# Mutating a minibinder against a molybdate transport regulator

The starting design is a 68-residue minibinder that lays its third strand alongside a strand of its target, the molybdate transport system regulatory protein of Gammaproteobacteria.

Target sequence: MTRTLHTTPTFQLRLALNRDVVIGPGKADLLERINQTGSISAAGRSLKMSYKKAWHLIETMNNHFPSPLVSTSSGGNERGGAHLTELGQQVLAHYRALEKQLSPEHSADAQALLALMDTR

Starting binder: SKNFAIFESGGFAIIVFPPKAKDEVAEELKKRSPEIAEAYLKVLKSDDDGPFDDKGVDFPIIIIPLNQ

Computed backbone of the complex, before any changes:
């Protein structure tokens, strides 16, 4: 499984609840690819994960929200359509906003913390 | 001296570390809170959100609610 990698020092945000990572860079990338492709199978392939793994991540996220983040059209198969629900779009948008607020380009506190850490 | 930060804010434990310090973080968390250490270790073992990039430049931030 892959996720977005960066070329400059960047924080990698993972929000946990009940010892699960509710949302992190990998799950956010999965939601984004589903939104872009309309397909869980295609999203999984672009991230080098199986359809079964992609569905497992969706289920893990759904366990922590009042309604599903991803909706499937009738058929629900490898070629069946999928899209983010309104809640799924909100979760992705808020995660990306937090990720941006933690970037050294947009946060003096993020820049200061990265400068104090030993990266050599 | 330490290459990571562990602090509490807004009802959360916030853990910021370079990947190479992951074991040092675990040892410090065990001293402070076995519950937070257990949650942290489970997050480290999960591949659900991709690798902790030991060769890249990313710095994990793990946020854990104190009321887990």
């Amino acid at each position: 499984m892959t996720r977005t990698l960066h070329t400059t020092p960047t924080f990698q945000l993972r929000l946990a609840l009940n010892r699960d990572v509710v949302i992190g860079p990998g799950k956010a990338d999965l939601l984004e690819r589903i939104n872009q492709t309309g397909s869980i199978s295609a999203a999984g392939r672009s991230l080098k994960m199986s359809y079964k793994k992609a569905w497992h991540l969706i289920e893990t996220m759904n366990n922590h929200f009042p309604s599903p983040l991803v909706s499937t059209s009738s058929g629900g198969n490898e070629r069946g359509g999928a899209h983010l629900t309104e809640l799924g779009q909100q979760v992705l948008a808020h995660y990306r906003a937090l990720e941006k607020q933690l970037s050294p380009e947009h946060s003096a506190d993020a820049q200061a913390l990265l400068a104090l850490m030993d990266t050599r | 001296s330490k290459n990571f930060a562990i602090f509490e804010s807004g009802g959360f434990a916030i853990i910021v570390f370079p990947p190479k310090a992951k074991d040092e973080v675990a040892e410090e968390l065990k001293k402070r809170s076995p519950e937070i250490a257990e949650a942290y270790l489970k997050v480290l073992k999960s591949d659900d959100d991709g690798p902790f990039d030991d060769k890249g430049v990313d710095f994990p931030i793990i946020i854990i609610p104190l009321n887990q």

Binder residues Phe59, Ile61 and Ile63 form backbone hydrogen bonds along the target from Thr10 to Ala16, while their side chains meet hydrophobic target residues including Phe11, Leu13 and Leu15. An acidic binder loop, Asp47 to Asp49, faces target Lys27 and Lys53, and the binder's second helix rests against target Arg19 and Val21. Every structure here is a prediction, and every binding outcome is computed from those models, with nothing measured.

1. The first round makes D48E, lengthening a loop aspartate that forms salt bridges with target Lys27 and Lys53 and lies against Leu57. Expected binding is unchanged, so the starting design remains the baseline. Glu48 keeps the Lys27 and Leu57 contacts and trades Lys53 for a hydrogen bond to target His56, apparently an even exchange.

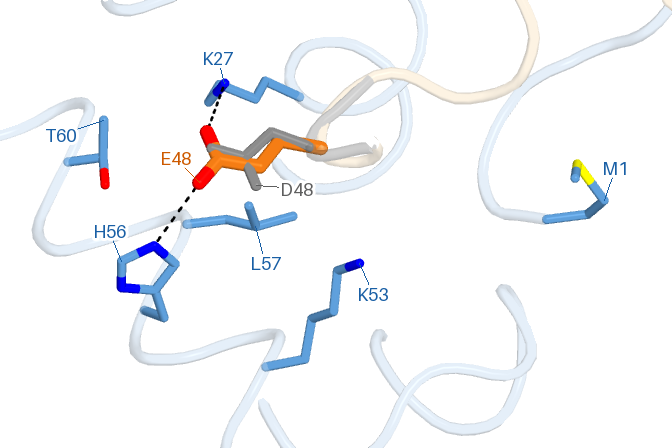
D48E, with the old side chain gray, the new one orange, and target residues including Lys27, Lys53 and His56 blue. Each close-up shows one of several predicted models, with close polar atoms joined by dashes; the text follows the consensus of the predictions, so the two can differ.

2. P18Y+I61L alters a loop proline resting on target Met117 and a strand isoleucine touching target Phe11, Leu13 and Leu102. The pair is expected to bind about as well as the baseline and is set aside. Tyr18 adds target Thr119, while Leu61 preserves strand pairing but loses Leu102. The effects may be small or may cancel.

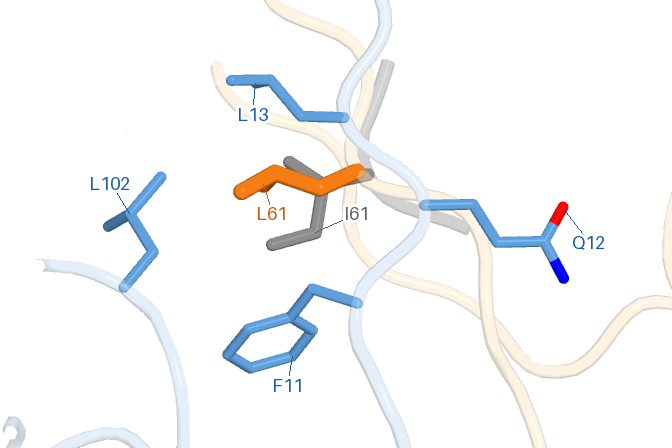
I61L among target Phe11, Leu13 and Leu102.

3. A39E+I62E replaces a helix alanine that grazes target Arg19 and a strand isoleucine that grazes target Arg14. The variant is expected to be a far weaker binder and is dropped. The model cannot place it reliably, so contacts offer no explanation. Either glutamate might disturb the binder's own packing, despite the nearby arginines.

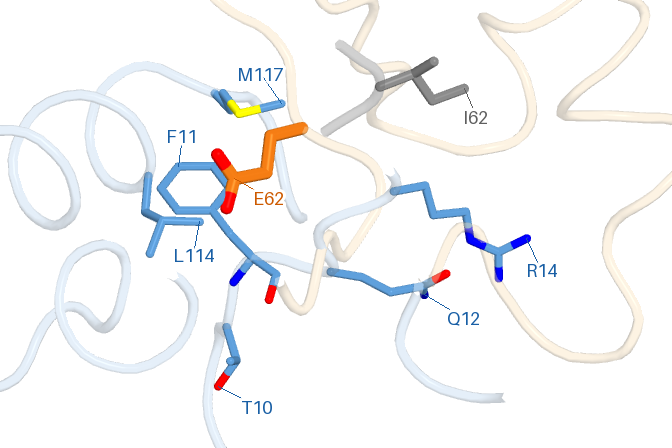
I62E, laid onto the earlier design's pose, near target Gln12 and Arg14.

4. P18L+P65K replaces two prolines, which touch target Met117 and Leu17 respectively. This design is expected to be a stronger binder and becomes the baseline. Both contacts persist, and Lys65 adds backbone hydrogen bonds with target Ala16 and Asn18, although binder Pro51 and Asp58 lose their polar links to target Arg3. Proline has no backbone NH, so replacing it plausibly extends the strand pairing, but Leu18 may also contribute.

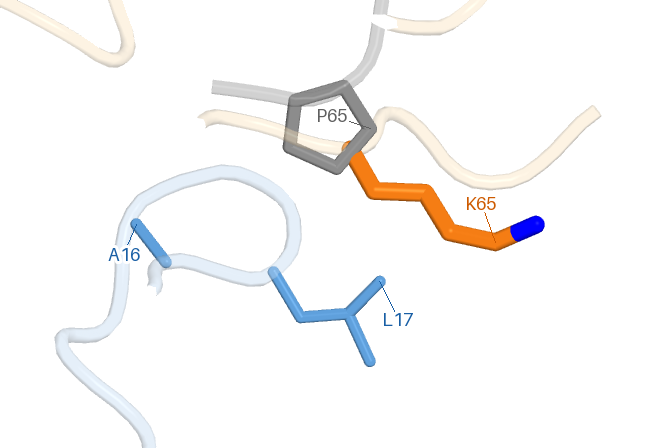
P65K beside target Ala16 and Leu17.

5. N3H+L66Y changes two loop residues, Asn3 lightly touching target Met117 and Asp118, and Leu66 brushing target Asn18. Predicted binding is similar, and the baseline stands. Both new rings make only glancing contacts, which probably explains their small effect.

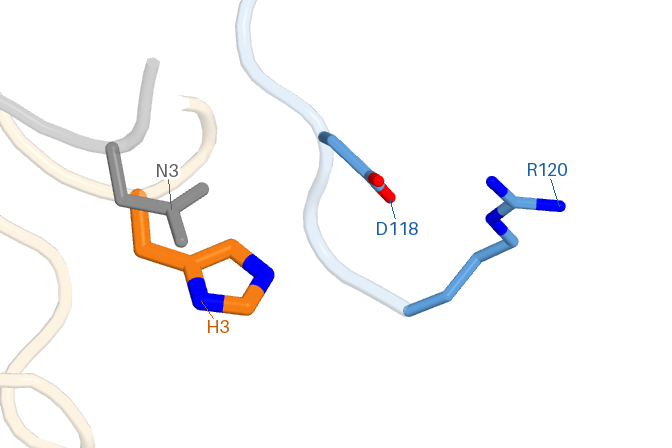
N3H near target Asp118 and Arg120.

6. I63T changes a strand residue whose side chain sits against target Leu13 and Leu15. A far weaker binder is expected, and Ile63 stays. Thr63 retains the backbone bonds to target Arg14 and Ala16 and still touches Leu15, but loses Leu13. The smaller, polar side chain probably covers this hydrophobic patch poorly, a cost that intact strand pairing does not offset.

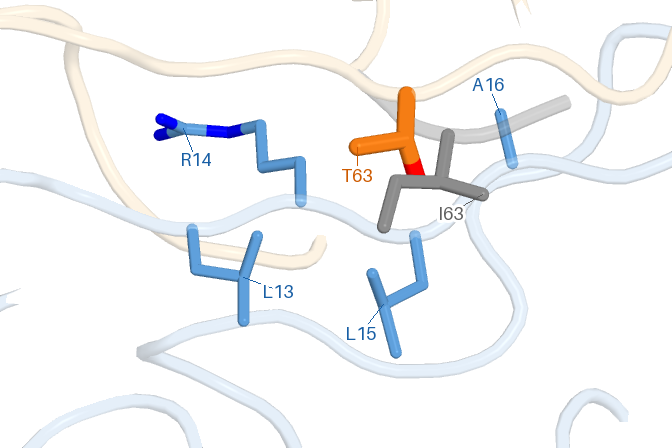
I63T against target Leu13, Arg14, Leu15 and Ala16.

7. D48E returns on the current baseline, where Asp48 still bridges target Lys27 and Lys53. The variant is expected to be neither stronger nor weaker and is not kept. Glu48 again exchanges Lys53 for target His56, suggesting that either acid suits this site.

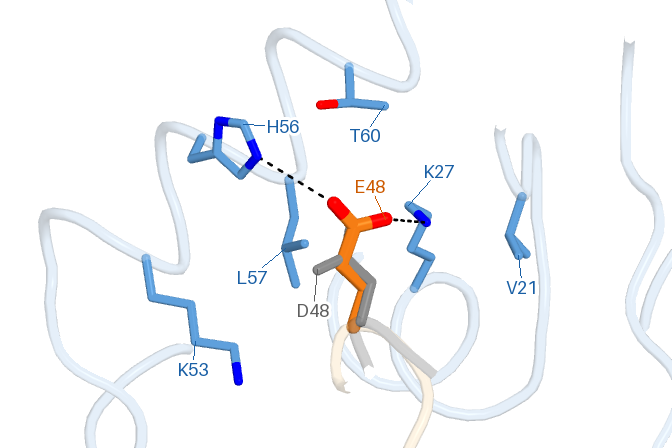
D48E with target Lys27, Lys53, His56 and Leu57.

8. L66Q puts an amide in place of the leucine that brushes target Asn18. Expected binding holds level, leaving the baseline as it is. Gln66 makes equally little contact, so, as with tyrosine, side-chain identity seems to matter little here.

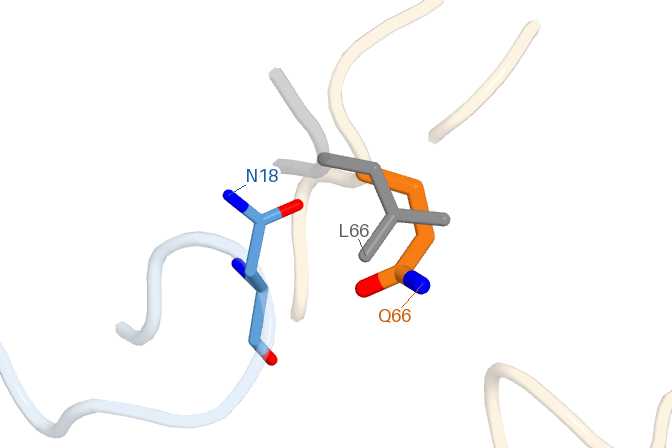
L66Q beside target Asn18.

9. I64Y enlarges a strand residue in marginal contact with target Ala16 and Asn18. The result is expected to be a weaker binder and is discarded. Tyr64 settles against Ala16, but binder Lys65 loses its backbone bond to Asn18, and binder Asp48 its salt bridge to target Lys27. The bulky ring may nudge the end of the strand out of position.

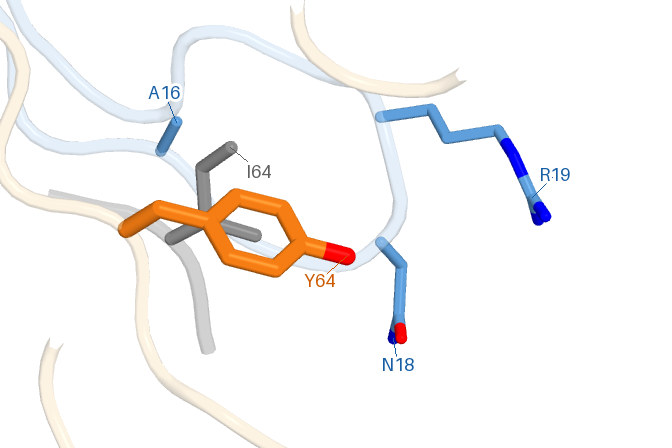
I64Y near target Ala16, Asn18 and Arg19.

10. D49L replaces an aspartate that hydrogen-bonds to the backbone of target Gly24, Gly26 and Lys27 and pairs with the Lys27 charge. The mutant is expected to be a much weaker binder, so Asp49 is retained. Leu49 touches only Gly26, and its neighbour Asp48 also loses its Lys27 salt bridge. The carboxylate probably caps the exposed NH groups at the start of a target helix, which leucine cannot do.

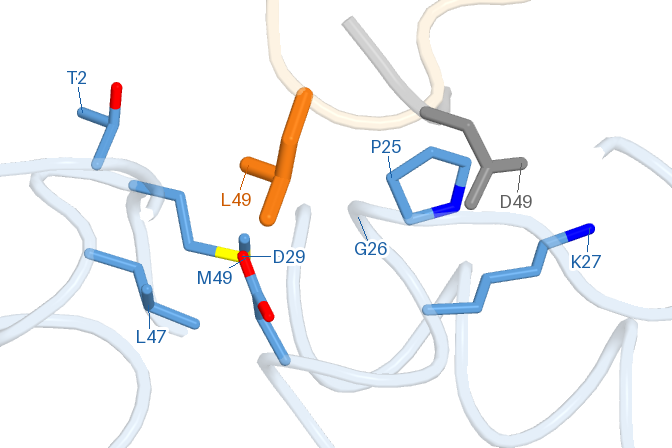
D49L at target Pro25, Gly26 and Lys27.

11. A39S adds a hydroxyl to the helix alanine that just reaches target Asn18 and Arg19. A stronger binder is expected, and the mutation joins the baseline. Ser39 hydrogen-bonds to the Asn18 backbone, and binder Asp49 regains a backbone bond with target Gly26 that was lost in round 4. Serine seems small enough to add a polar contact without crowding.

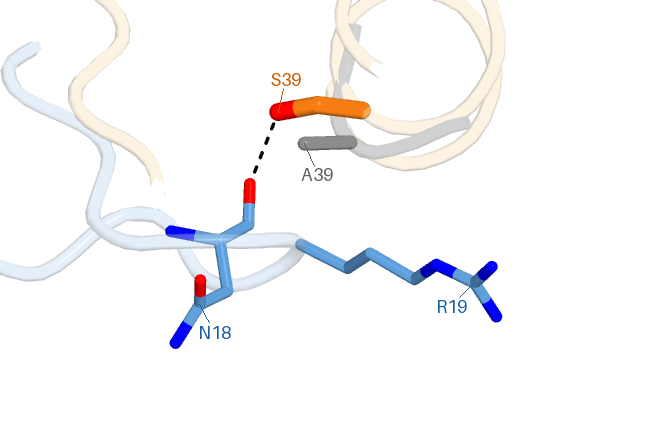
A39S beside target Asn18 and Arg19.

12. F52Y+I64L changes a loop phenylalanine lying on target Arg14 and the isoleucine bordering target Ala16 and Asn18. Predicted binding hardly moves, and neither mutation is carried forward. Tyr52 adds a hydrogen bond to Arg14 and Leu64 rests on Ala16. The new bond may only repay the cost of displacing water.

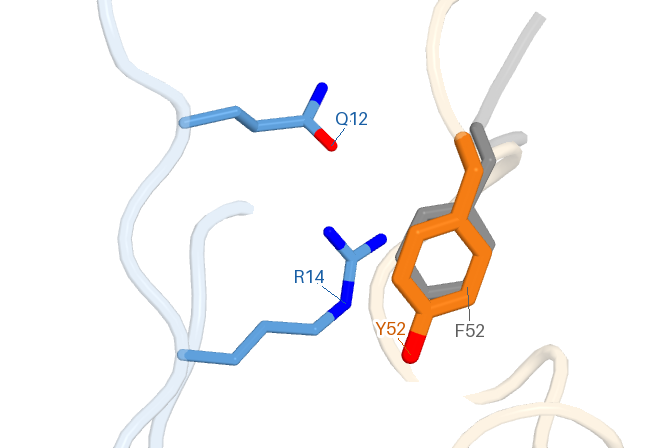
F52Y with target Gln12 and Arg14.

13. S9K+S39L replaces Ser9, which has no consistent target contact, and Ser39, which bonds to the backbone of target Asn18. The pair is expected to give a far weaker binder and is rejected. Lys9 makes no lasting contact either. Leu39 leans on target Arg19 without the hydrogen bond, and binder Leu66 and Asn67 lose their Asn18 contacts. Crowding at position 39 is plausible, though Lys9 could affect the fold.

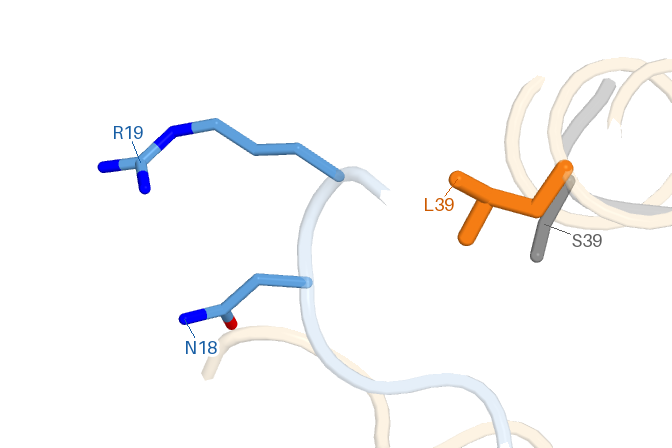
S39L beside target Asn18 and Arg19.

14. D48Q+D49M substitutes both acids that pair with target Lys27, Asp48 also reaching target Lys53 and Asp49 the backbone around target Gly26. A much weaker binder is expected, and the baseline is unchanged. Gln48 merely touches Lys27, while Met49 lies against target Arg14 and Val21. Losing the salt bridges and helix cap is the likely cause, consistent with round 10, although the share due to Gln48 is unknown.

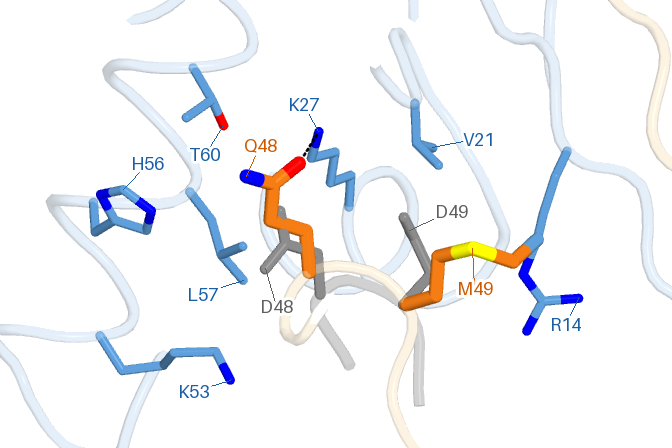
D48Q+D49M among target Arg14, Val21, Lys27 and Lys53.

15. G50D gives a side chain to a loop glycine whose backbone hydrogen-bonds to target Arg14. This variant is expected to be a weaker binder, so Gly50 stays. Asp50 keeps that bond and touches target Arg3, but sits near the like charge of target Asp29. Binder Asp49 loses its salt bridge to target Lys27 and its backbone bond with Gly26. Repulsion or reduced backbone freedom may distort the loop.

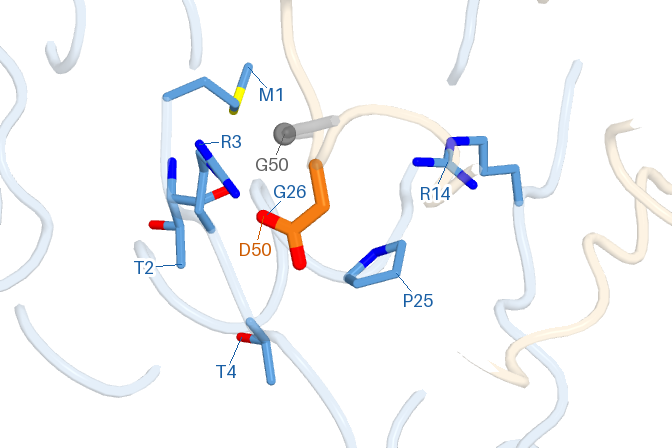
G50D near target Arg3, Arg14, Pro25 and Gly26.

16. S39L+I61F changes the serine bonded to target Asn18 and the isoleucine seated among target Phe11, Leu13 and Leu102. The combination is expected to be a far weaker binder and is dropped. Leu39 touches target Ala16 and Arg19, and several Asn18 contacts again disappear. Phe61 touches only target Gln12, having lost its hydrophobic partners and backbone pairing. Both residues may be too large, but their effects cannot be separated.

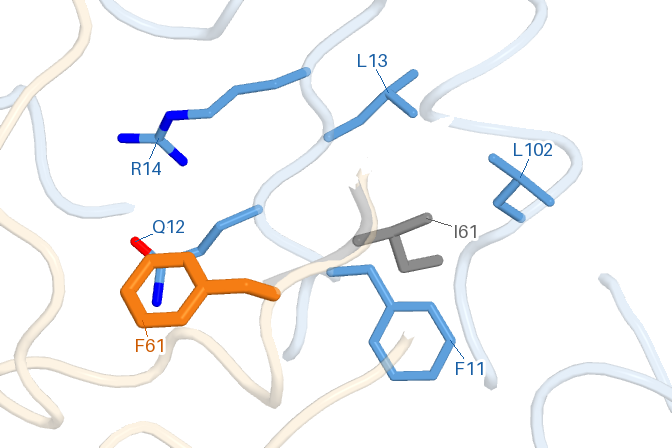
I61F with target Phe11, Gln12, Leu13 and Leu102.

17. P60H replaces a strand proline that only skims target Gln12. The design is expected to be a stronger binder and becomes the baseline. His60 lies against Gln12 and hydrogen-bonds to target Arg14. Binder Gly56 and Val57 gain contacts along target Thr10 to Gln12, while binder Phe59 leaves target Met117 and Thr119. The gain may reflect both the new side chain and a strand freed from proline's constraint.

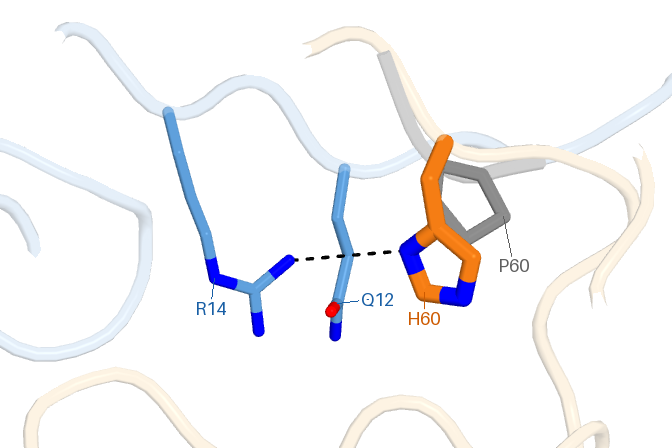
P60H beside target Gln12 and Arg14.

The best design carries P18L+A39S+P60H+P65K. Its interface is confidently modelled, and it is expected to be a far stronger binder than the start.

Final binder: SKNFAIFESGGFAIIVFLPKAKDEVAEELKKRSPEIAESYLKVLKSDDDGPFDDKGVDFHIIIIKLNQ

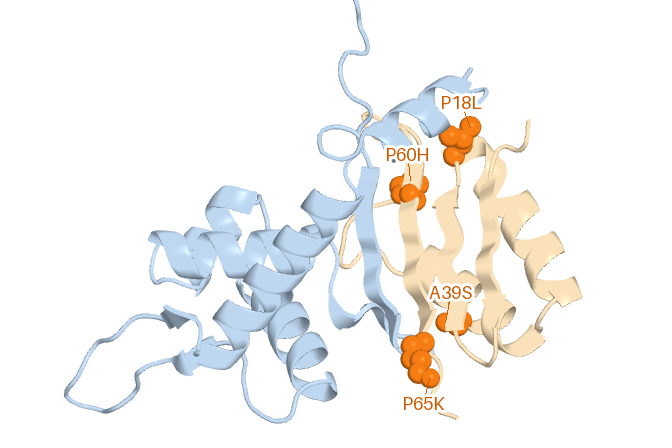
The final complex, with the target pale blue, the binder pale orange, and the side chains that differ from the start as orange spheres.

For this target, the predictions favor a binder strand paired along target Thr10 to Asn18, with hydrophobic side chains at binder positions 59, 61 and 63 covering target Phe11, Leu13 and Leu15. They prefer histidine to proline at 60, and lysine at 65 when introduced with leucine at 18. Beside the strand, they favor Asp49 at the start of the target helix, flanked by an acid at 48 and glycine at 50, and a small hydrogen-bonding serine at 39. Binder positions 3 and 66 appear tolerant. The predictions argue against a small polar residue at 63, a bulky ring at 64, a hydrophobic residue at 49 and an extra acid at 50. Large residues at 39, phenylalanine at 61 and glutamate at 62 also look unfavorable, though that evidence comes only from paired mutations.